# Tuning a minibinder against an archaeal ABC transporter ATPase

The target is the ATPase component of an archaeal ABC-type multidrug transport system, and the sequence used may be one domain of it. Its site combines hydrophobic side chains from several strands with neighboring loops and charged residues.

Target sequence: MLGPNGAGKTTFINILVGLVRKSGGTARVFGHDVEDDYRQTRDAIGLAPQEFNVDRFFPIREVLEHKAGYHGVPANEAADRADEVLKQVGIYDKRDTRFDWLSGGMKRRFLLARALITDPDLLILDEPTAGVDVQLRRDLWDLVTDLNEQGKTILLTTHYIEEAERLCDEVAILDSGQVRTVATPAELKDRGTDRIVVELRSPPATLPDLLSDDDRVEAVELDGHQLTVTARNGGLVAPNLVRELDRADIEIVDLEITRTSLEEIFVELTSSDETGNDIDSDDEATGDTGEGDDTDQPREEQQVAPDGGQR

Starting minibinder, 63 residues: MSRPEEFAAKIAAALAEALGPEEFSRFMRSVEEEKEKESEPPLYDIFMRRFKELIRELLRRSQ

This is the structural model for those sequences.
């Protein structure tokens, strides 16, 4: 049994979005048939990394033309394809703008356009809406959904349950190369809870029967001056909690709502399943950064420092 | 098939479709060779680990 150290460490989470569909022949995996009747090149895979690793000084249309040309698209077709993908992601009017001058949301759209330049069958998106505000995130989700509906298979990583809920048919939670659970977004969302932590001026002698009619509430605990309510949708629960404490004449000194992260959900699941699956530090023992650092950082583990890669 | 196996099989189907037979066979052989070395983890865990490494390599190449 692993001690608390393995259970409390930051873990890397990968979540799949999109439907995998059989459409032709079959190959065998895990004793089951898998289809393999397709293209012979990596051009059929489009990749959108989390980190912005883009030539910042050229207009984005020219960056796309170069990428298409690198993959063997003739020059006249490369220009047309660049315009097509820029229109598809809704930033064609920025085609002569340098990448660095794009807004954060437009930068994300450009990464999608770049991933689409070869018209791939499989898109792999690494944290596609990380660092994007709520409205731009929703617009990007709609775009990803549209691409899937056009027949593209989409795999994405995310640590946001809402993103997985919006985009994914199924999600897998991975920790150090181990699949901890596979669930639908609805099942994962049901595990995501908020903590409402209330500091009280004086601990009451007995805990009143708080929030008994609210089925979003999973636990109410009092430890000295600190009342902790574990609930789904803590922002909806907290006002009622405040009203009930006021009715009970219990004075509040401070109140904080803390959302449970996907990492915390994963840790909780592992703690509940103490059945012999060790949480080792495989990802960190290999000198990699399994905590979601998939960027092409110059001094990172990604290439295991070839002698010339010192920079 | 367990749920993790079904999930991994869906990824494998997408890779077979996208990579072509030679690259897909090499990838699956690497999974099988790793499984022979690490007998305790289920095959789907080893598959997902090798898949993550494949994606990292493809990201480096795509620059």
């Amino acid at each position: 049994m692993l001690g608390p150290n393995g259970a409390g460490k930051t873990t890397f989470i990968n979540i799949l979005v999109g439907l995998v569909r059989k459409s032709g022949g079959t190959a065998r995996v895990f004793g089951h048939d898998v289809e393999d009747d397709y293209r012979q090149t990596r051009d059929a895979i489009g990749l959108a990394p989390q980190e912005f690793n883009v030539d910042r000084f050229f207009p984005i249309r020219e960056v796309l033309e170069h990428k298409a040309g690198y993959h063997g698209v003739p020059a006249n077709e490369a220009a047309d394809r660049a315009d097509e993908v820029l229109k598809q992601v809704g930033i064609y009017d920025k085609r002569d703008t340098r990448f660095d001058w794009l807004s954060g949301g437009m930068k994300r759209r450009f990464l999608l356009a770049r991933a689409l330049i070869t018209d791939p069958d499989l898109l792999i998106l690494d944290e596609p809406t990380a660092g994007v505000d709520v409205q731009l995130r929703r617009d990007l989700w709609d775009l990803v959904t549209d691409l899937n509906e056009q027949g593209k298979t989409i795999l994405l990583t995310t640590h946001y349950i809402e993103e997985a809920e919006r985009l994914c048919d199924e999600v897998a939670i991975l920790d150090s190369g181990q699949v901890r659970t596979v669930a639908t977004p609805a099942e994962l969302k049901d595990r995501g809870t908020d903590r409402i932590v209330v500091e009280l001026r004086s601990p009451p002698a007995t805990l009143p029967d708080l929030l008994s009619d609210d089925d979003r509430v999973e636990a109410v605990e009092l430890d000295g001056h600190q009342l902790t309510v574990t609930a789904r949708n803590g922002g909806l629960v907290a006002p009622n909690l405040v009203r009930e404490l006021d009715r009970a004449d219990i004075e509040i000194v401070d109140l904080e709502i803390t959302r449970t992260s996907l990492e915390e959900i994963f840790v909780e699941l592992t703690s509940s399943d103490e059945t012999g699956n060790d949480i080792d530090s495989d990802d960190e023992a290999t000198g990699d950064t399994g905590e979601g650092d998939d960027t092409d950082q110059p001094r990172e583990e990604q290439q295991v420092a070839p002698d010339g890669g010192q920079r | 098939m367990s749920r993790p196996e079904e999930f991994a099989a869906k990824i494998a189907a997408a890779l077979a479709e996208a990579l072509g037979p030679e690259e897909f066979s090499r990838f699956m052989r690497s999974v099988e060779e790793e499984k022979e070395k690490e007998s305790e983890p289920p095959l789907y865990d080893i598959f997902m680990r090798r898949f993550k490494e494949l994606i990292r390599e493809l990201l480096r190449r795509s620059q």

Every binding verdict here is computed from predicted structures, and neither structures nor outcomes are measured.

The starting binder engages mainly through helices 1 and 3. Helix 1 lies against target V29, F30, L122, L155 and V182, and forms salt bridges with target E170 and E187. Helix 3 runs from target V179 past I124 to L47 and K67. Each mutant is made from, and compared with, the best design so far, called the working design.

## Mutant 1: P21T and M28Y

The P21T and M28Y mutant is predicted to be a worse binder than the working design.

Both changes sit in helix 2, where binder P21 has no stable contact and M28 only grazes target V29. The mutant cannot be placed reliably on the target, and the sparse original contacts do not explain why. Neither change is kept.

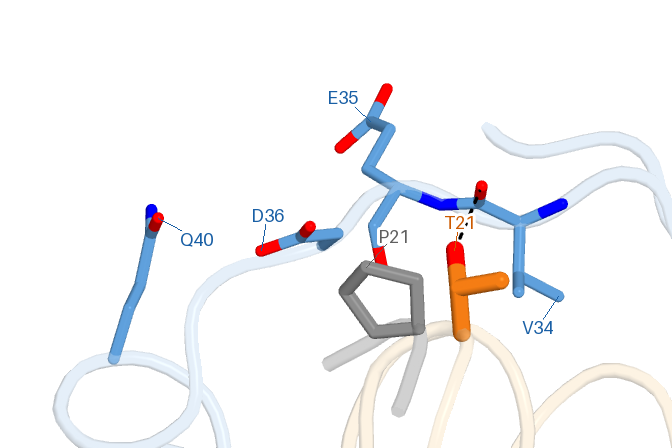
P21T is shown near target V34, E35, D36 and Q40, with the old side chain gray, the new one orange and target residues blue. Here and below, any dashes link polar atoms that lie close in one sampled model; the text counts only contacts that most of the models share.

## Mutant 2: E17G and E23A

With E17G and E23A built in, the binder is expected to hold the target about as tightly as before.

In helix 1, binder E17 brushes target S23, E35, Y38 and R39, and glycine retains faint contact with the last two. In helix 2, alanine removes the salt bridge from binder E23 to target R42. That bridge appears dispensable, as exposed ion pairs often are, although the two changes could offset each other. The working design stays as it is.

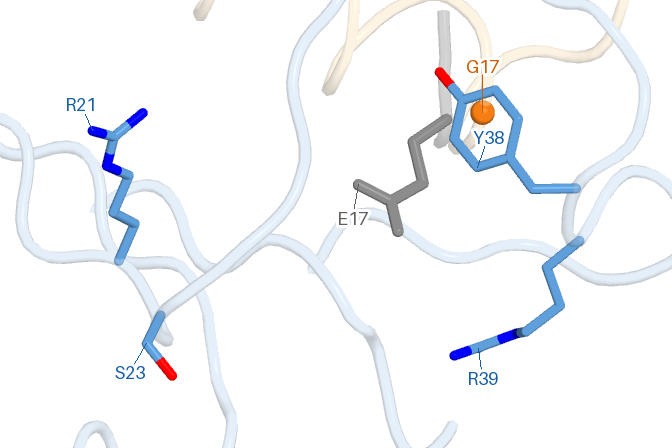
E17G is shown with target R21, S23, Y38 and R39.

## Mutant 3: P4W and E17F

Set against the working design, the P4W and E17F mutant has far worse predicted binding.

Binder P4, early in helix 1, rests on target V179 and V182, while binder E17 is peripheral. With both aromatic rings present, no dependable bound arrangement emerges. Tryptophan may be too large for the spot that proline fills, but its effect cannot be separated from that of phenylalanine. Both are dropped.

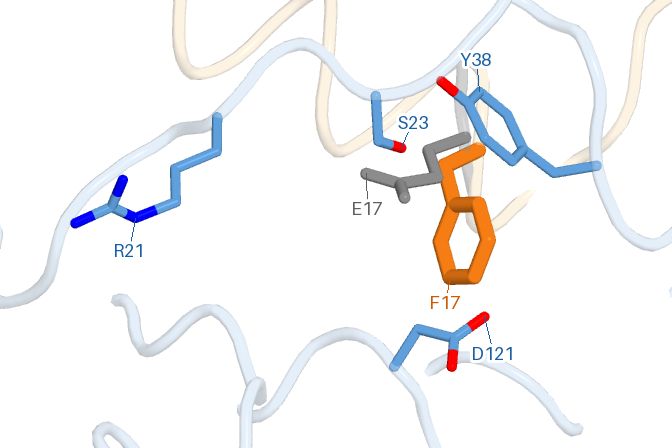
E17F is laid onto the working design's pose, near target R21, S23, Y38 and D121.

## Mutant 4: L43V and D45Y

L43V with D45Y gives a poorer predicted binder than the working design.

In helix 3, binder L43 leans on target F30, while binder D45 meets target Q178 and hydrogen-bonds to the backbone of target V179. The mutant's placement is uncertain. Valine has less reach than leucine, and tyrosine is unlikely to reproduce a short carboxylate's hydrogen bond, so either could be responsible. Neither is carried forward.

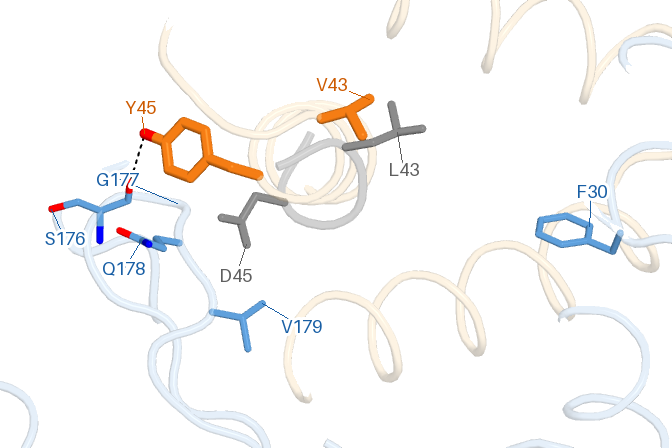
D45Y and L43V are shown with target F30, Q178 and V179.

## Mutant 5: M1Q and M48L

If M1Q and M48L are introduced, the target is predicted to find the binder a far looser partner.

Binder M1, in the opening loop, lies against target H32, and binder M48 in helix 3 skims target L174 and V179. The mutant has no well-defined position on the target. Polar glutamine and branched leucine may fit less readily than flexible methionine, but these modest contacts hardly explain so large a loss. Both methionines stay.

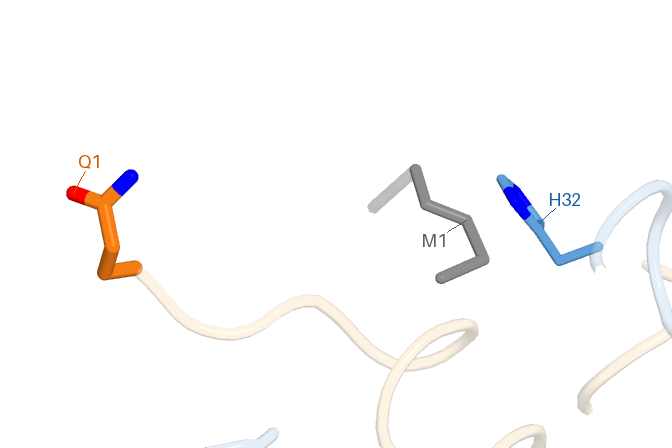
M1Q is overlaid on the working design's pose beside target H32.

## Mutant 6: K10H and A16K

Compared with the working design, the K10H and A16K mutant is computed to bind worse.

In helix 1, binder K10 forms a salt bridge with target E170, and binder A16 sits against target D36. The new contacts cannot be assigned with confidence. Histidine, shorter and mostly uncharged, would probably weaken the bridge, and a lysine at position 16 may be too bulky despite the nearby acid. The pair is discarded.

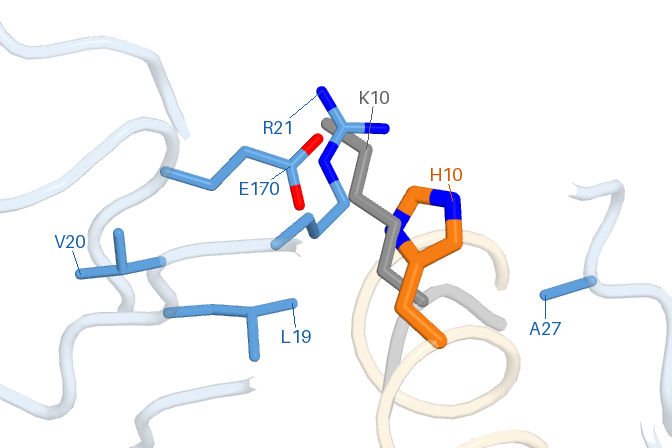
K10H is shown with target L19, V20, R21, A27 and E170.

## Mutant 7: E17D and L58I

For this target, the E17D and L58I mutant is a far worse binder in the prediction.

Binder E17 makes only glancing contacts from helix 1, and binder L58 in helix 3 just reaches target I45 and L47. Although both changes are conservative, no reliable complex results. The contacts do not explain this, though aspartate and isoleucine both favor helices less than the residues they replace. The working design is unchanged.

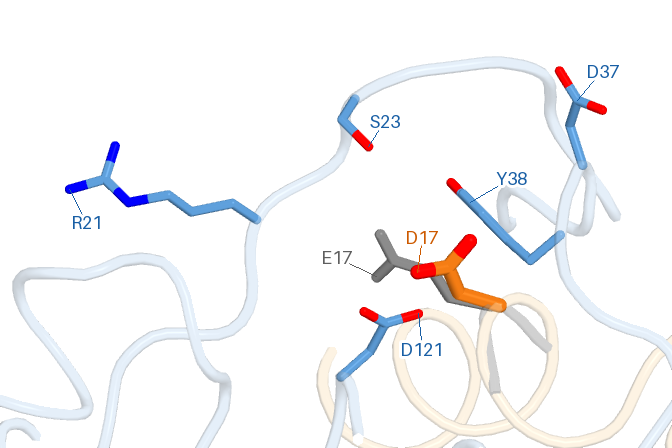
E17D is placed on the working design's pose, near target R21, S23, D37 and Y38.

## Mutant 8: L15R and A18S

Engineering in L15R and A18S is expected to make the binder a much looser partner.

Binder L15 lightly touches target L122, and binder A18 nestles against target A44, I45 and L122. The changes put a charge and a hydroxyl on this nonpolar stretch of helix 1, and the mutant finds no convincing placement. The cost of burying polar groups is a plausible cause. Neither change is retained.

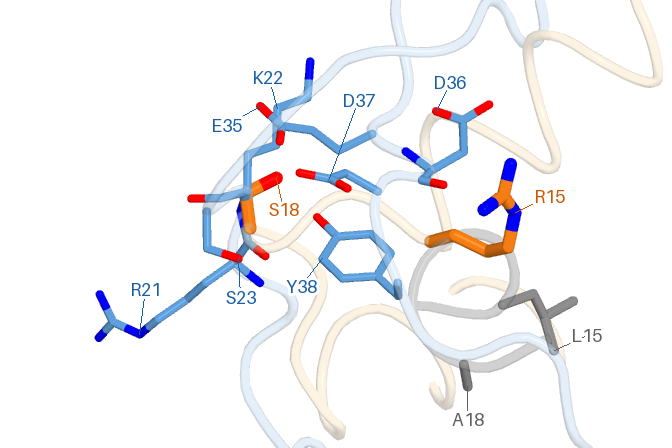
L15R and A18S are laid onto the working design's pose, with target R21 to S23 and E35 to Y38.

## Mutant 9: E23D and I55G

Weighed against the working design, the E23D and I55G mutant is judged far worse in computed binding.

Binder E23 pairs with target R42, and binder I55 presses on target I124. The mutant's bound arrangement is unresolved. Since mutant 2 tolerates losing the salt bridge, glycine is the likelier cause: it removes a hydrophobic contact and can destabilize helix 3. This pair is set aside.

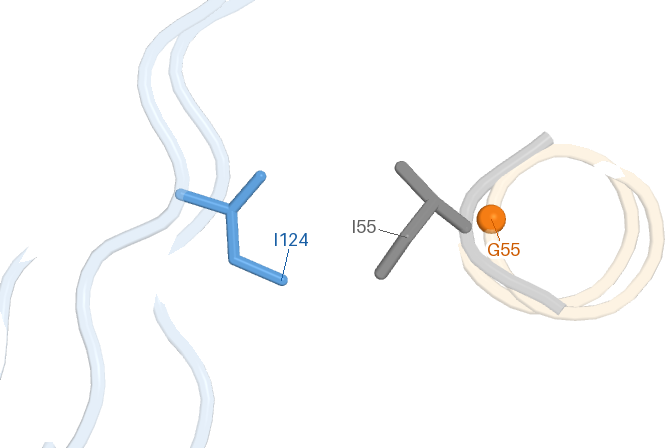
I55G is overlaid on the working design's pose next to target I124.

## Mutant 10: A14N and F47L

The A14N and F47L mutant is modelled as a far weaker binder than the working design.

Binder A14 in helix 1 contacts target L122, and binder F47 in helix 3 meets target F30. No trustworthy pose is available afterward. Asparagine brings a polar amide to a hydrophobic strand, and leucine gives up a contact between aromatic rings, so both may contribute. Neither is kept.

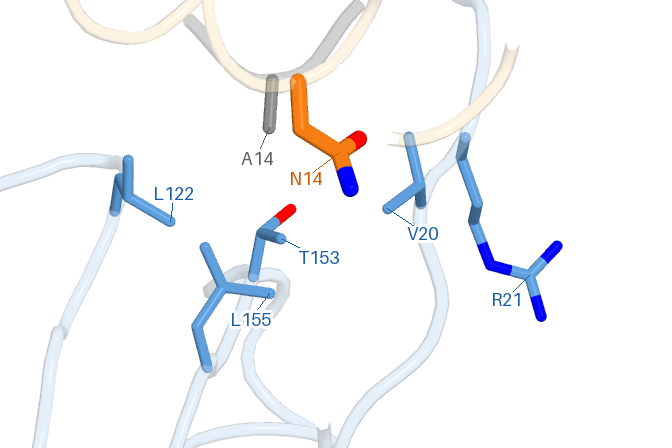
A14N is placed on the working design's pose, near target L122, T153 and L155.

## Mutant 11: G20Q and R49H

With G20Q and R49H, the binder is predicted to hold the target far more loosely.

Binder G20, in the loop between helices 1 and 2, grazes target R39 and Q40, while binder R49 in helix 3 has no persistent contact. The mutant does not settle clearly on the target, and lost contacts offer little explanation. The turn may need a backbone shape that glycine adopts most easily. Both changes are dropped.

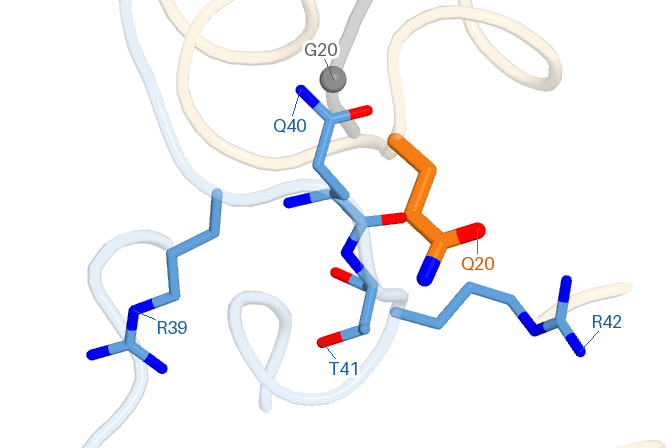
G20Q is laid onto the working design's pose beside target R39, Q40, T41 and R42.

## Mutant 12: A16H and F47I

Next to the working design, the A16H and F47I mutant shows far worse predicted binding.

The original contacts are binder A16 with target D36 and binder F47 with target F30, and the mutant's are uncertain. As in mutants 6 and 10, a loss accompanies enlarging position 16 or removing the ring at 47, although neither change is tested alone. The starting sequence remains the working design.

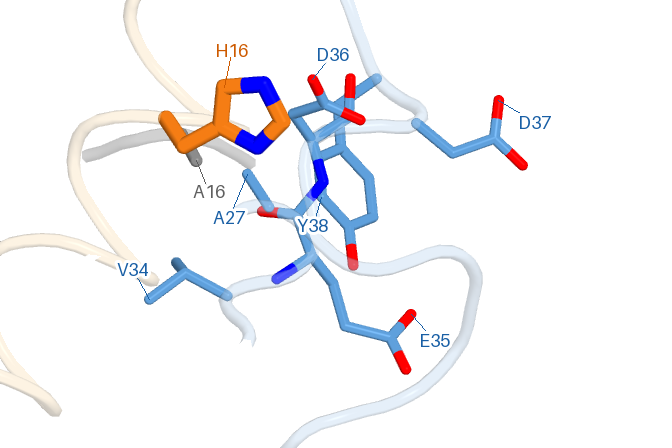
A16H is overlaid on the working design's pose, near target A27 and V34 to Y38.

## Mutant 13: A14L and E23D

The A14L and E23D mutant is predicted to be a better binder than the working design.

Binder L14 keeps alanine's contact with target L122 and extends to target T153, whereas binder D23 loses the salt bridge to target R42. Elsewhere, binder M48, L58 and L59 gain contacts with target V179, L47 and D126, respectively, and binder A18 leaves target L122.

Fuller hydrophobic coverage by leucine is the likely benefit, which also fits the loss seen with similarly sized but polar asparagine in mutant 10. Neither change is isolated, and both enter the working design.

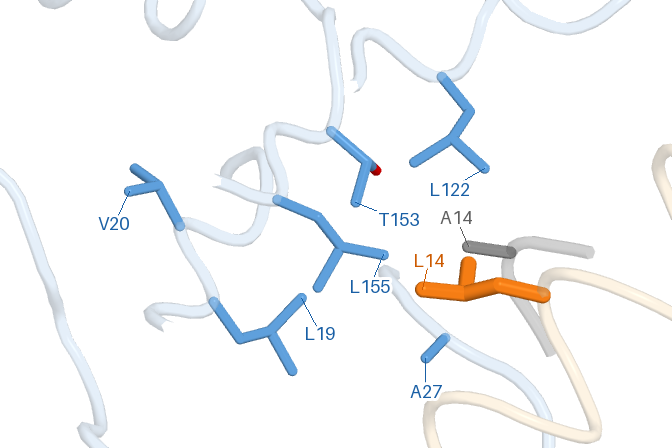
A14L is shown with target L122, T153 and L155.

## Mutant 14: L58P and S62Y

If L58P and S62Y are added, the target is expected to find the binder a far looser partner.

Binder L58 now rests on target L47, and binder S62 has a backbone hydrogen bond with target K67. The mutant cannot be positioned with confidence. Proline probably disrupts the end of helix 3, and tyrosine may crowd the same region. Neither is adopted.

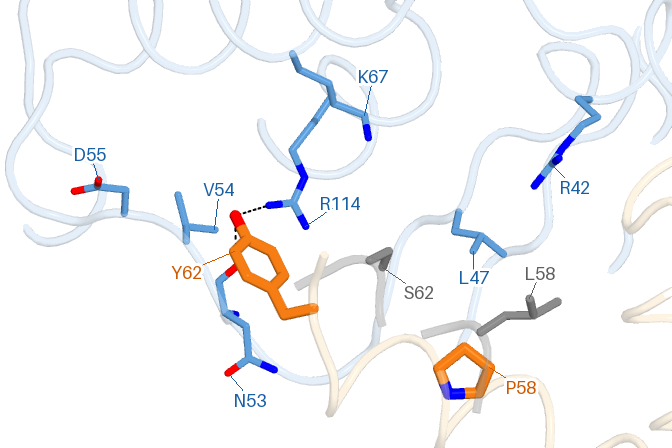
S62Y and L58P are shown with target L47, N53, K67 and R114.

## Mutant 15: D23E and S62D

Assessed against the working design, the D23E and S62D mutant has better computed binding.

At the end of helix 3, binder D62 replaces the backbone hydrogen bond with a salt bridge to target K67 and also contacts target L47. The binder shifts on the target. Restoring glutamate at binder position 23 brings back no lasting contact, so the new charge pair is the more plausible source of the gain. Both changes are carried forward.

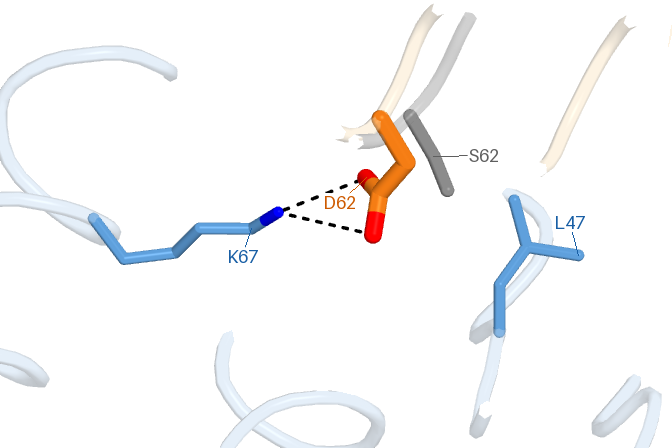
S62D is shown with target L47 and K67.

## Mutant 16: K10R and D45E

K10R with D45E gives a far worse predicted binder than the working design.

Binder R10 preserves the salt bridge to target E170 but loses lysine's contact with target L19. Binder E45 still meets target Q178 but no longer hydrogen-bonds to the backbone of target V179. The pose moves, and binder A9 picks up target F30.

Both charges are conserved, which points to geometry: glutamate's extra methylene may misplace the carboxylate, though arginine could share the blame. Binder K10 and D45 stay.

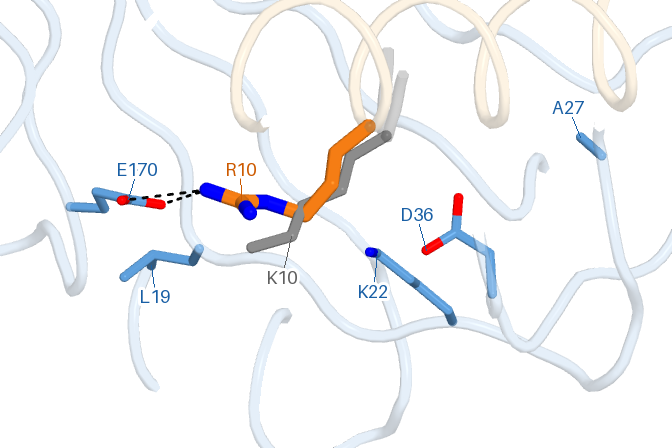
K10R is shown with target L19, K22, A27, D36 and E170.

## Mutant 17: A8V and L59M

With A8V and L59M built in, the binder is predicted to be a tighter partner for the target.

In helix 1, binder A8 has by now lost its initial contact with target F30, and the larger valine regains it. In helix 3, binder L59 touches target L47 and P49, while methionine also reaches target A48, I124 and D126. The pose adjusts, bringing binder F7, M48 and F51 onto target L16 and taking binder M48 off target V179.

Methionine's long, flexible chain probably follows this surface better, but either change could drive the gain. Both are kept.

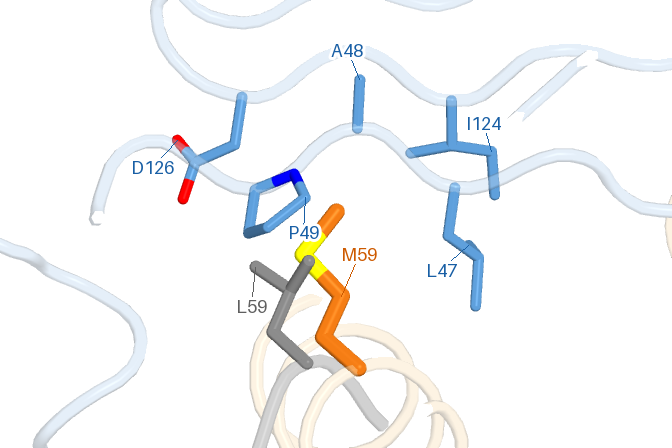
L59M is shown with target L47, A48, P49, I124 and D126.

## The final design

Mutant 17 is the best design overall, with a confidently modelled interface and far better predicted binding than the start. Its net changes are A8V, A14L, L59M and S62D.

Final sequence: MSRPEEFVAKIAALLAEALGPEEFSRFMRSVEEEKEKESEPPLYDIFMRRFKELIRELMRRDQ

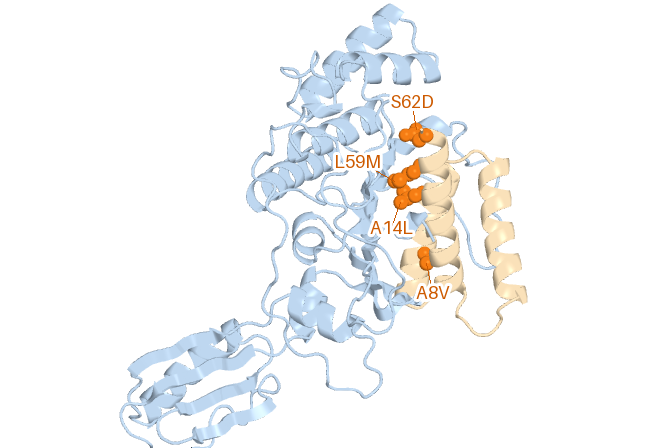
The final complex is shown with the target pale blue, the binder pale orange and side chains that differ from the start as orange spheres.

## What this target wants

The predictions favor two helices that cover the hydrophobic site, with complementary charges toward its edges. Because every mutant carries two changes, preferences at single positions are inferences.

On helix 1, the favored binder has compact P4 against target V179 and V182, aromatic F7 against target L16 and A172, valine at 8 against target F30, and leucine at 14 across target L122, T153 and L155. On helix 3, it has hydrophobic L43, F51 and I55 against target F30, L16 and I124, respectively, and flexible M59 spanning target L47 to P49, I124 and D126.

The favored polar contacts join basic binder R3 and K10 to target E170, with R3 also reaching target E187, and acidic binder D62 to target K67. A short aspartate at binder position 45 suits the backbone of target V179. The salt bridge from binder position 23 appears unnecessary.

The predictions disfavor mutants with polar side chains at binder positions 14, 15 and 18, added bulk at 4 or 16, or glycine or proline late in helix 3. They also argue for care in replacing binder G20 or F47, although neither is a main contact in the final complex, and against assuming that a change which preserves charge preserves fit.